User: Which surface of the ISDvu5 transposase from Chthoniobacter flavus does this minibinder cover?
Target: MDAKELFTLALQLTPEWKVSDCQLDQEAHRLTLKLDFVAGSKFCAPGAEHQLLCPVHDTVEKSWRHLNFFQYQTELVARVPRVKTPEGKVVQVEVPWARPGSGFTLMFEAWAMLLCTQMPVLEVGALLGEEDTRLWRLVAHYVEAGAGAAQLDPSAPAADR
Starting binder: NVRRAFRRAKEAFQRYMRSYLRFLENEETASEEERERYMSEVLEAFADFMSALREYERALFRSQ

Structure prediction before any mutation:
Amino acid sequence: MDAKELFTLALQLTPEWKVSDCQLDQEAHRLTLKLDFVAGSKFCAPGAEHQLLCPVHDTVEKSWRHLNFFQYQTELVARVPRVKTPEGKVVQVEVPWARPGSGFTLMFEAWAMLLCTQMPVLEVGALLGEEDTRLWRLVAHYVEAGAGAAQLDPSAPAADR
Amino acid sequence: NVRRAFRRAKEAFQRYMRSYLRFLENEETASEEERERYMSEVLEAFADFMSALREYERALFRSQ
Repeated sequence: MDAKELFTLALQLTPEWKVSDCQLDQEAHRLTLKLDFVAGSKFCAPGAEHQLLCPVHDTVEKSWRHLNFFQYQTELVARVPRVKTPEGKVVQVEVPWARPGSGFTLMFEAWAMLLCTQMPVLEVGALLGEEDTRLWRLVAHYVEAGAGAAQLDPSAPAADR
Repeated sequence: NVRRAFRRAKEAFQRYMRSYLRFLENEETASEEERERYMSEVLEAFADFMSALREYERALFRSQ
């Protein structure tokens, strides 16, 4: 199984998405996974009450920080479709790997949240190579979304190690 | 459940790190074919780690 096929499966992408390229830059210590949608795919506009699938109007390039691959920082890069709503607005579709407006993949957020139950946020930032203010914003998001502290770390009273 | 998913994610990370250590320990002495096999094991362990994190992420947010 080649790396593109492996990462397509591992990211648990929906069928309209695939990994189209894997670029390892040893000098920059960066792994880039390029994601593309399948030609001819249609997408729902965000917030639509019915499942009206719209053709792609245009695309915008976006990137997300993903889980480190050892010493390499991993970035997902995708051409994200925009679709025209029935009202005539052009809106960006939601992607299956990230929250709207987030610069992190959901998997990265889960890992960061898990680590924050094990060590101070400043140390998590050093480990992941991220600013502690960005990590505190991430923690605040999940606390505010109604994820109770017990749900974030069910083993907090007796660390499960 | 969140506790089970948390434990599985931690265990998957440990397996992933061990696979990388095996790759490093054998990198200089392994044949090209052996290096590809070690790297394949690393990639599979990384994929398993991602899957475990996805389960953990779903467990965290499904209870909302």

Reply: Its two helices cover a largely hydrophobic surface formed by the target's first helix around F7, the H66 to F70 loop, and the helix bearing M107, W111 and L114. Every structure and binding outcome here is computed, not measured. Names like F7 mean target residues, while binder residues go by position. The parent is the best design so far.

User: The first step is R to Q at position 3, which lies against P154. My colleague expects poorer binding than the parent's. Do the predictions agree?

Reply: No, predicted binding is comparable, so the parent stays. Q still meets P154, and position 6 picks up Q118. The positive charge seems dispensable.

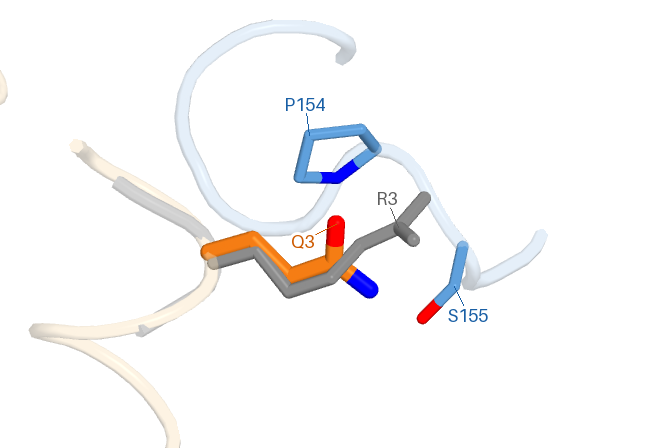
R to Q at position 3 near P154 and S155, with the old side chain gray, the new one orange and target residues blue. Throughout, dashed lines are the polar contacts of just the one model drawn; the text follows the consensus of the predictions, so the two can differ.

User: Next come R to K at position 7, which has no steady contact, and Y to I at 16, which touches F69 and F70 and hydrogen-bonds to the backbone of N68 and F70. Gain, loss or no change?

Reply: A large predicted loss, with no reliable placement on the target. I suspect position 16, since I lacks the ring and hydroxyl, but neither substitution is isolated.

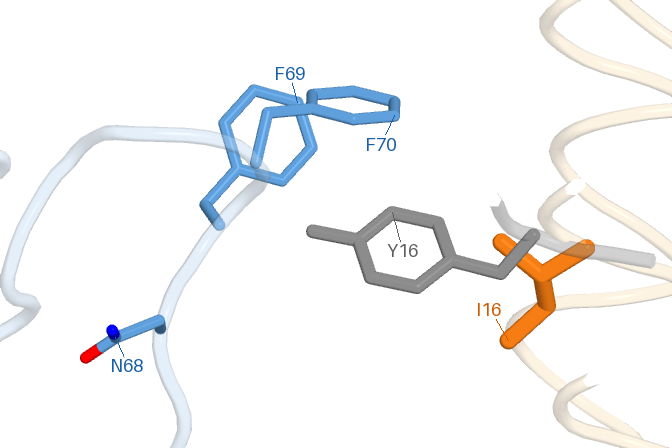
Y to I at position 16 beside N68, F69 and F70.

User: Take F to W at position 6, Y to T at 20 and R to D at 54. The old residues meet L114, F70, and Q12 with M107, respectively. Is this stickier?

Reply: No, it is predicted to be far less sticky, and its docking is uncertain. Crowding at 6, poorer coverage of F70 or charge reversal at 54 could each contribute.

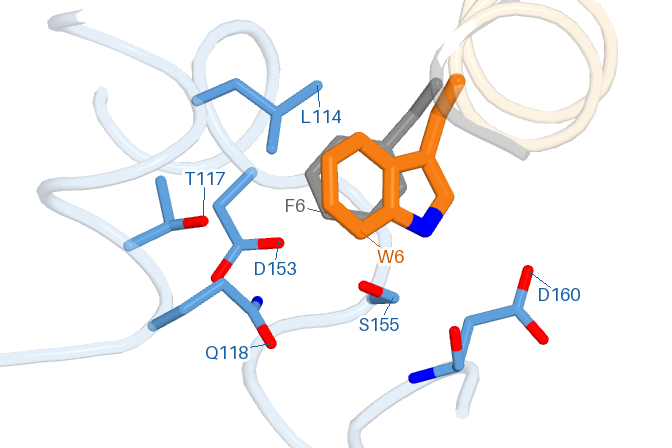
F to W at position 6 near L114, T117 and Q118, overlaid on the parent's pose.

User: My colleague expects S to P at position 63, which has no lasting target contact, to weaken binding. Your opinion?

Reply: Predicted binding is comparable, and the parent stays. P makes no steady contact either, though position 43 loses F7 and 58 loses its hydrogen bond to Q12. A helix probably tolerates proline this near its end.

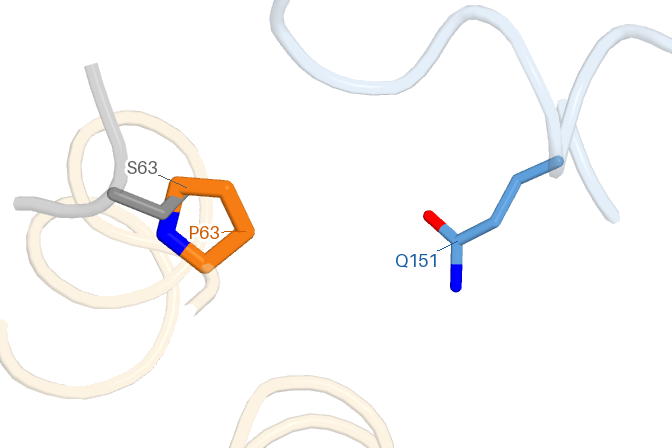
S to P at position 63 near Q151.

User: Gain, loss or no change from A to S at position 9, M to D at 39 and R to Q at 54? Position 9 grazes L114, 39 grazes F69, and 54 meets Q12 and M107.

Reply: A large predicted loss, without a dependable binding arrangement. Polar groups at 9 and 39 may suit their oily neighbors poorly, or the long R may be missed.

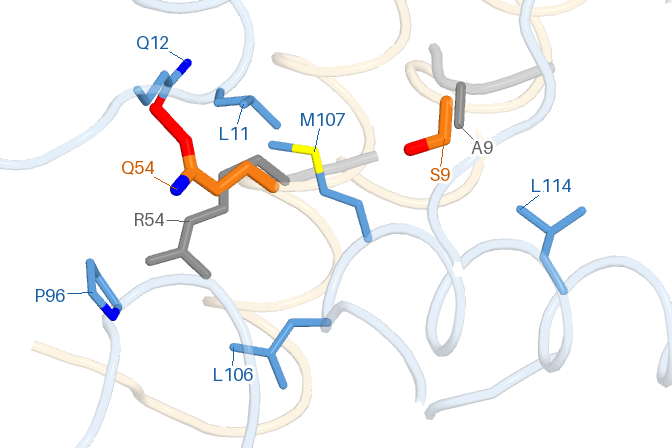
R to Q at position 54 and A to S at 9, with Q12, M107 and L114.

User: Does E to W at position 57, which rests against L106, make the binder stickier?

Reply: No, far less sticky in the prediction, which finds no convincing fit. The broad, rigid ring may be too bulky here.

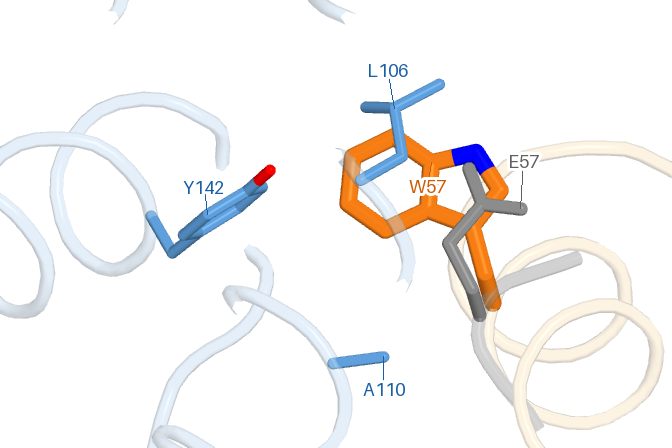
E to W at position 57 beside L106, A110 and Y142.

User: Y at position 56 touches A110 and L114 and hydrogen-bonds to the L152 backbone. Is Y to D predicted to bind more poorly, as my colleague thinks?

Reply: Yes, plainly so, and the placement becomes unreliable. A short, charged side chain probably cannot replace a ring against these nonpolar residues.

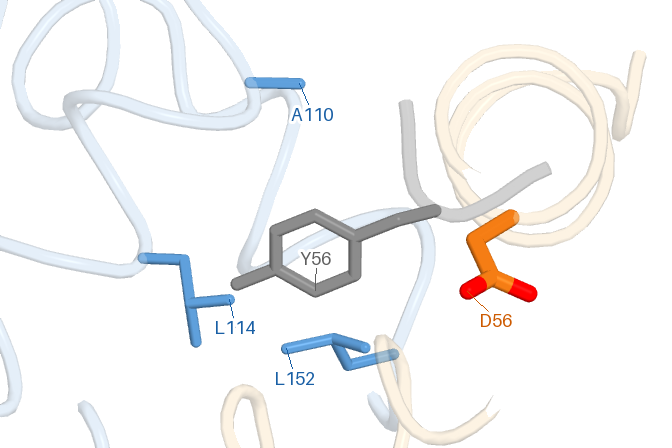
Y to D at position 56 beside A110, L114 and L152.

User: Now V to H at position 2, M to H at 50 and R to V at 58. V touches P154, M nestles among F7, A10, H66, L67 and M107, and R hydrogen-bonds to Q12. Gain, loss or no change?

Reply: A large predicted loss, with no trustworthy docking. A polar ring in the greasy hollow around position 50 is my suspect, though the other substitutions may share responsibility.

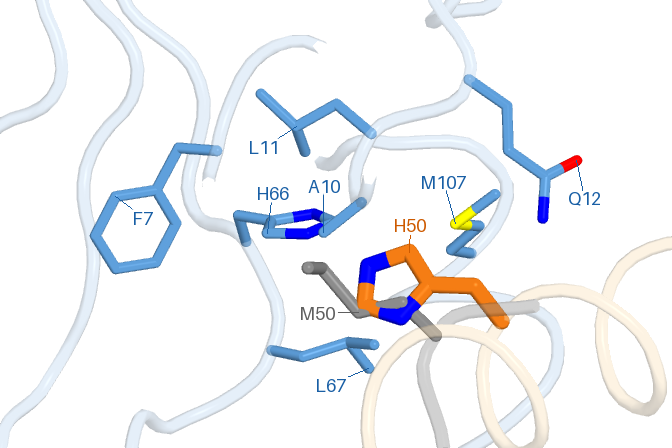
M to H at position 50 among F7, A10, H66, L67 and M107.

User: Does F to H at position 13, which sits against W111, make it stickier?

Reply: Yes, it is predicted to be stickier and becomes the parent. H keeps the W111 contact, while position 50 gains L11 and 60 gains Y142. The smaller ring may let the helices settle differently, but the contacts give no clear explanation.

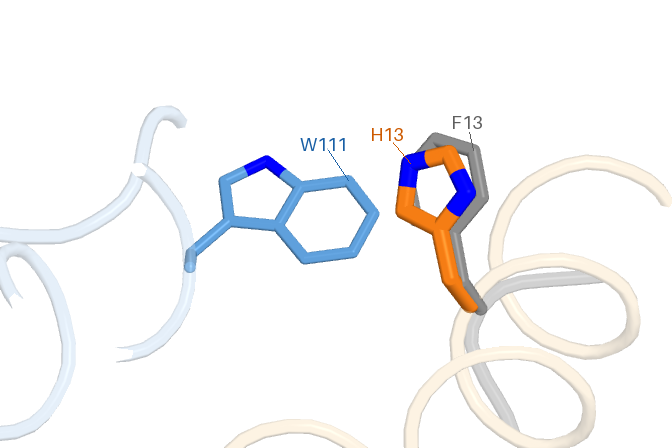
F to H at position 13 beside W111.

User: M at position 50 now touches F7, A10, L11, H66 and M107. My colleague expects M to Q to bind more poorly. Is that so?

Reply: Yes, predicted binding is far weaker, with no settled placement. Q is similar in size, so burying its polar amide is the likely cost. That would also fit the earlier H here.

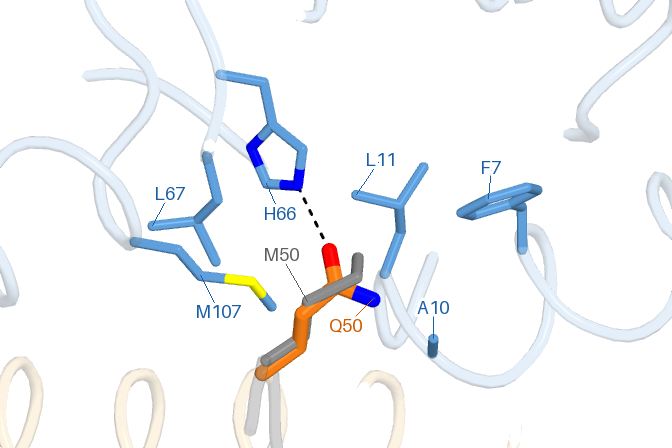
M to Q at position 50 among F7, A10, L11 and M107.

User: Gain, loss or no change from Y to F at position 16 and F to D at 23? Y touches F69 and F70 and hydrogen-bonds to the F70 backbone, while position 23 has no steady contact.

Reply: A large predicted loss, and the complex is uncertain. Removing the hydroxyl forfeits that hydrogen bond, but D, a poor helix former, could also unsettle the binder.

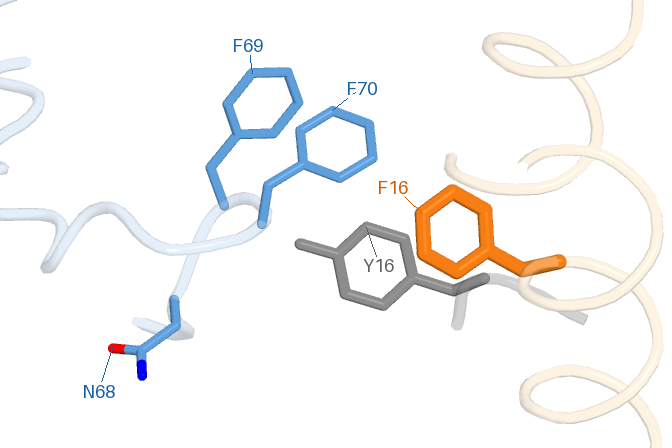
Y to F at position 16 beside N68, F69 and F70.

User: Consider K to F at position 10, Y to E at 20 and L to F at 43. K meets L114, Y meets F70, and L meets L6, F7 and F69. Stickier?

Reply: Yes, stickier by prediction, and all three carry forward. F at 10 only brushes L114, E touches F70 and hydrogen-bonds to its backbone, and F at 43 keeps the same partners. Position 24 gains F70, while 16 loses F69, 47 loses L6 and 60 loses Y142. The new hydrogen bond or fuller aromatic packing may help, but credit cannot be divided.

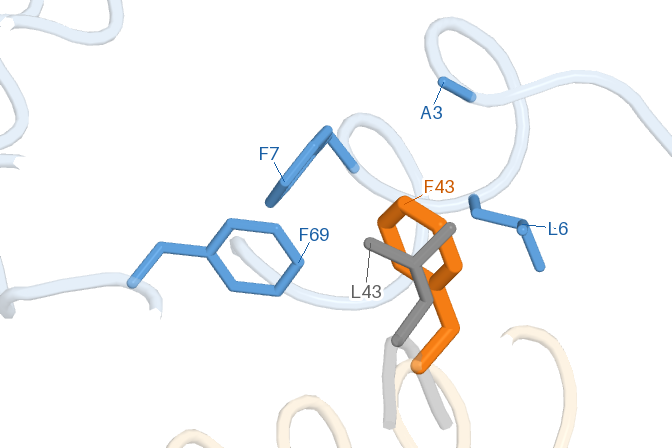
L to F at position 43 among A3, L6, F7 and F69.

User: Next are Y to W at position 16, R to Q at 54 and Q to I at 64. Y hydrogen-bonds to the F70 backbone, R touches Q12, and Q hydrogen-bonds to the A145 backbone. Poorer binding, as my colleague expects?

Reply: Yes, far poorer in the prediction. W lies against N68 and F69, Q at 54 meets M107, I meets G146, and position 57 loses L106. Both backbone hydrogen bonds vanish, and the new packing may not compensate.

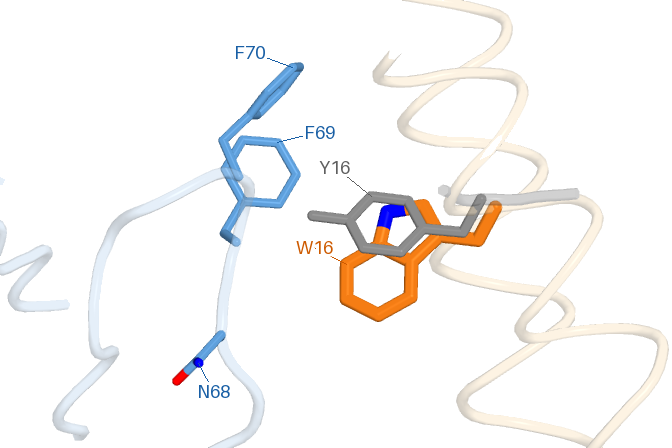
Y to W at position 16 beside N68, F69 and F70.

User: Gain, loss or no change from F to W at position 46, S to A at 51 and L to G at 53? F contacts F7, L67 and F69, S skims Q12, and L contacts L67, M107, A110 and W111.

Reply: A large predicted loss, with no credible docking. G removes a central side chain and tends to loosen helices, while W may overfill its site. Either could suffice.

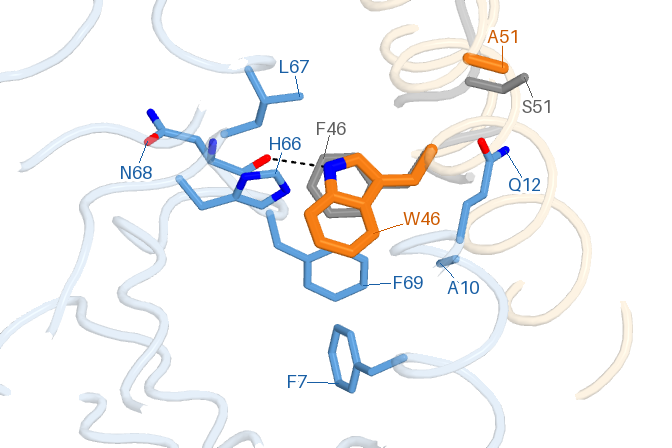
F to W at position 46 and S to A at 51, with F7, Q12, L67 and F69.

User: Is it stickier with E to M at position 20 and Q to E at 64? The old E touches F70 and hydrogen-bonds to its backbone, and Q hydrogen-bonds to the A145 backbone.

Reply: No, it is predicted to be far less sticky, and its position is unresolved. M cannot reproduce the hydrogen bond, and E at 64 lacks Q's amide donor, so both polar links may suffer.

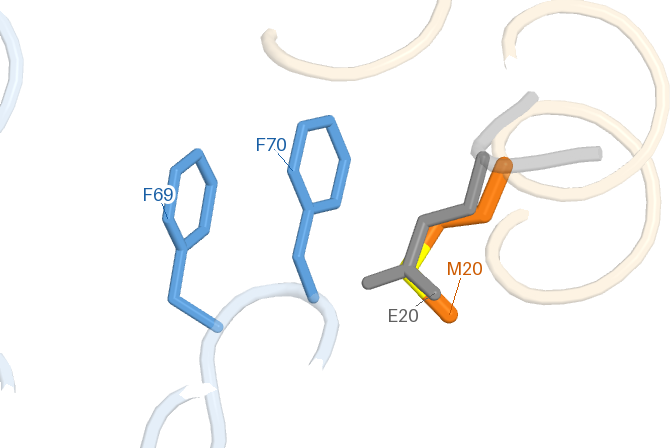
E to M at position 20 beside F69 and F70.

User: My colleague expects poorer binding from R to V at position 3, L to M at 53 and R to M at 58. Position 3 meets P154, 53 meets L67, M107, A110 and W111, and 58 grazes Q12. Do you agree?

Reply: Yes, predicted binding is far poorer. Positions 3 and 58 lose steady contact, and M at 53 loses L67 alone, though 46 gains N68. Branched L may fit better, but these modest shifts hardly explain so large a drop.

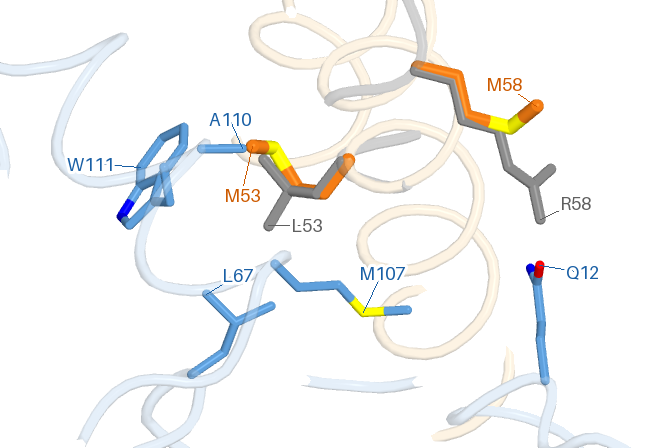
L to M at position 53 and R to M at 58, with Q12, L67, M107 and W111.

User: Gain, loss or no change from F to A at position 6 and L to Y at 60? F touches L114, Q118 and P154, and L touches L152.

Reply: A predicted gain, making this the parent. Y lies against Y142 and hydrogen-bonds to its backbone. A at 6 hardly reaches L114, but F at 10 now contacts W111, L114 and Q118. Shrinking one side chain may make room for its neighbor, though either substitution could drive the gain.

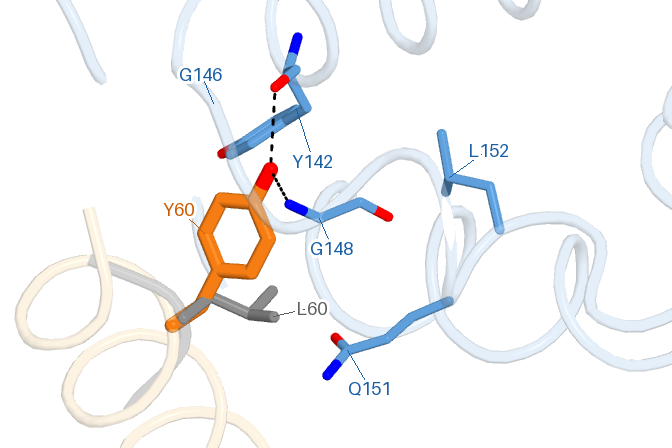
L to Y at position 60 near Y142, G146 and L152.

User: Is it stickier with R to N at position 8, M to L at 39 and E to L at 57? R has no steady contact, M touches F70, and E touches L106.

Reply: No, about equally sticky by prediction, so the parent stays. N makes no steady contact, and L at 39 loses F70. L at 57 meets L106, A110 and Y142, while 54 gains a hydrogen bond to Q12. These may cancel out, and L apparently fits at 57 where the larger W does not.

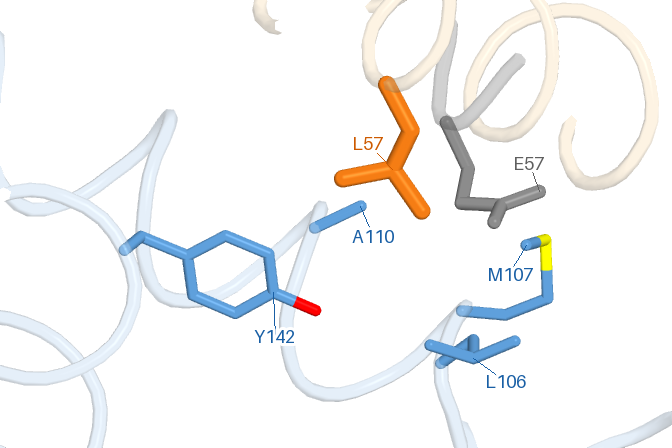
E to L at position 57 beside L106, A110 and Y142.

User: Which design comes out best, and what does this target want?

Reply: The best carries F to A at position 6, K to F at 10, F to H at 13, Y to E at 20, L to F at 43 and L to Y at 60. It is predicted to bind far better than the start, with a confidently modelled interface.
Final binder: NVRRAARRAFEAHQRYMRSELRFLENEETASEEERERYMSEVFEAFADFMSALREYERAYFRSQ

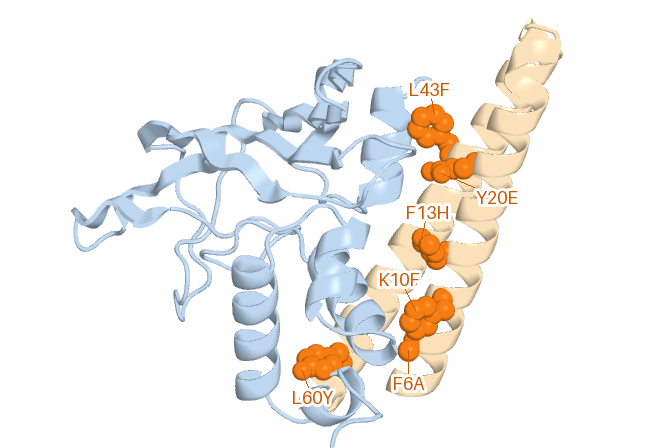
The final complex, with the target pale blue, the binder pale orange and side chains that differ from the start as orange spheres.

The predictions favor a hydrophobic center, with F at binder positions 43, 46 and 49, M at 50 and L at 53 covering F7, L67, F69, M107 and W111. Alongside, they favor H at 13 against W111, Y at 56 against L114, and F at 10 with a small neighbor at 6. At the edges they favor backbone hydrogen bonds, from Y at 16 and E at 20 to F70, Y at 60 to Y142, and Q at 64 to G146, with R at 54 near Q12.

Single substitutions give the clearest evidence, favoring H at 13 and warning against Q at 50, D at 56 and W at 57. Grouped ones suggest, less surely, avoiding G at 53, extra bulk at 46 and loss of those backbone hydrogen bonds.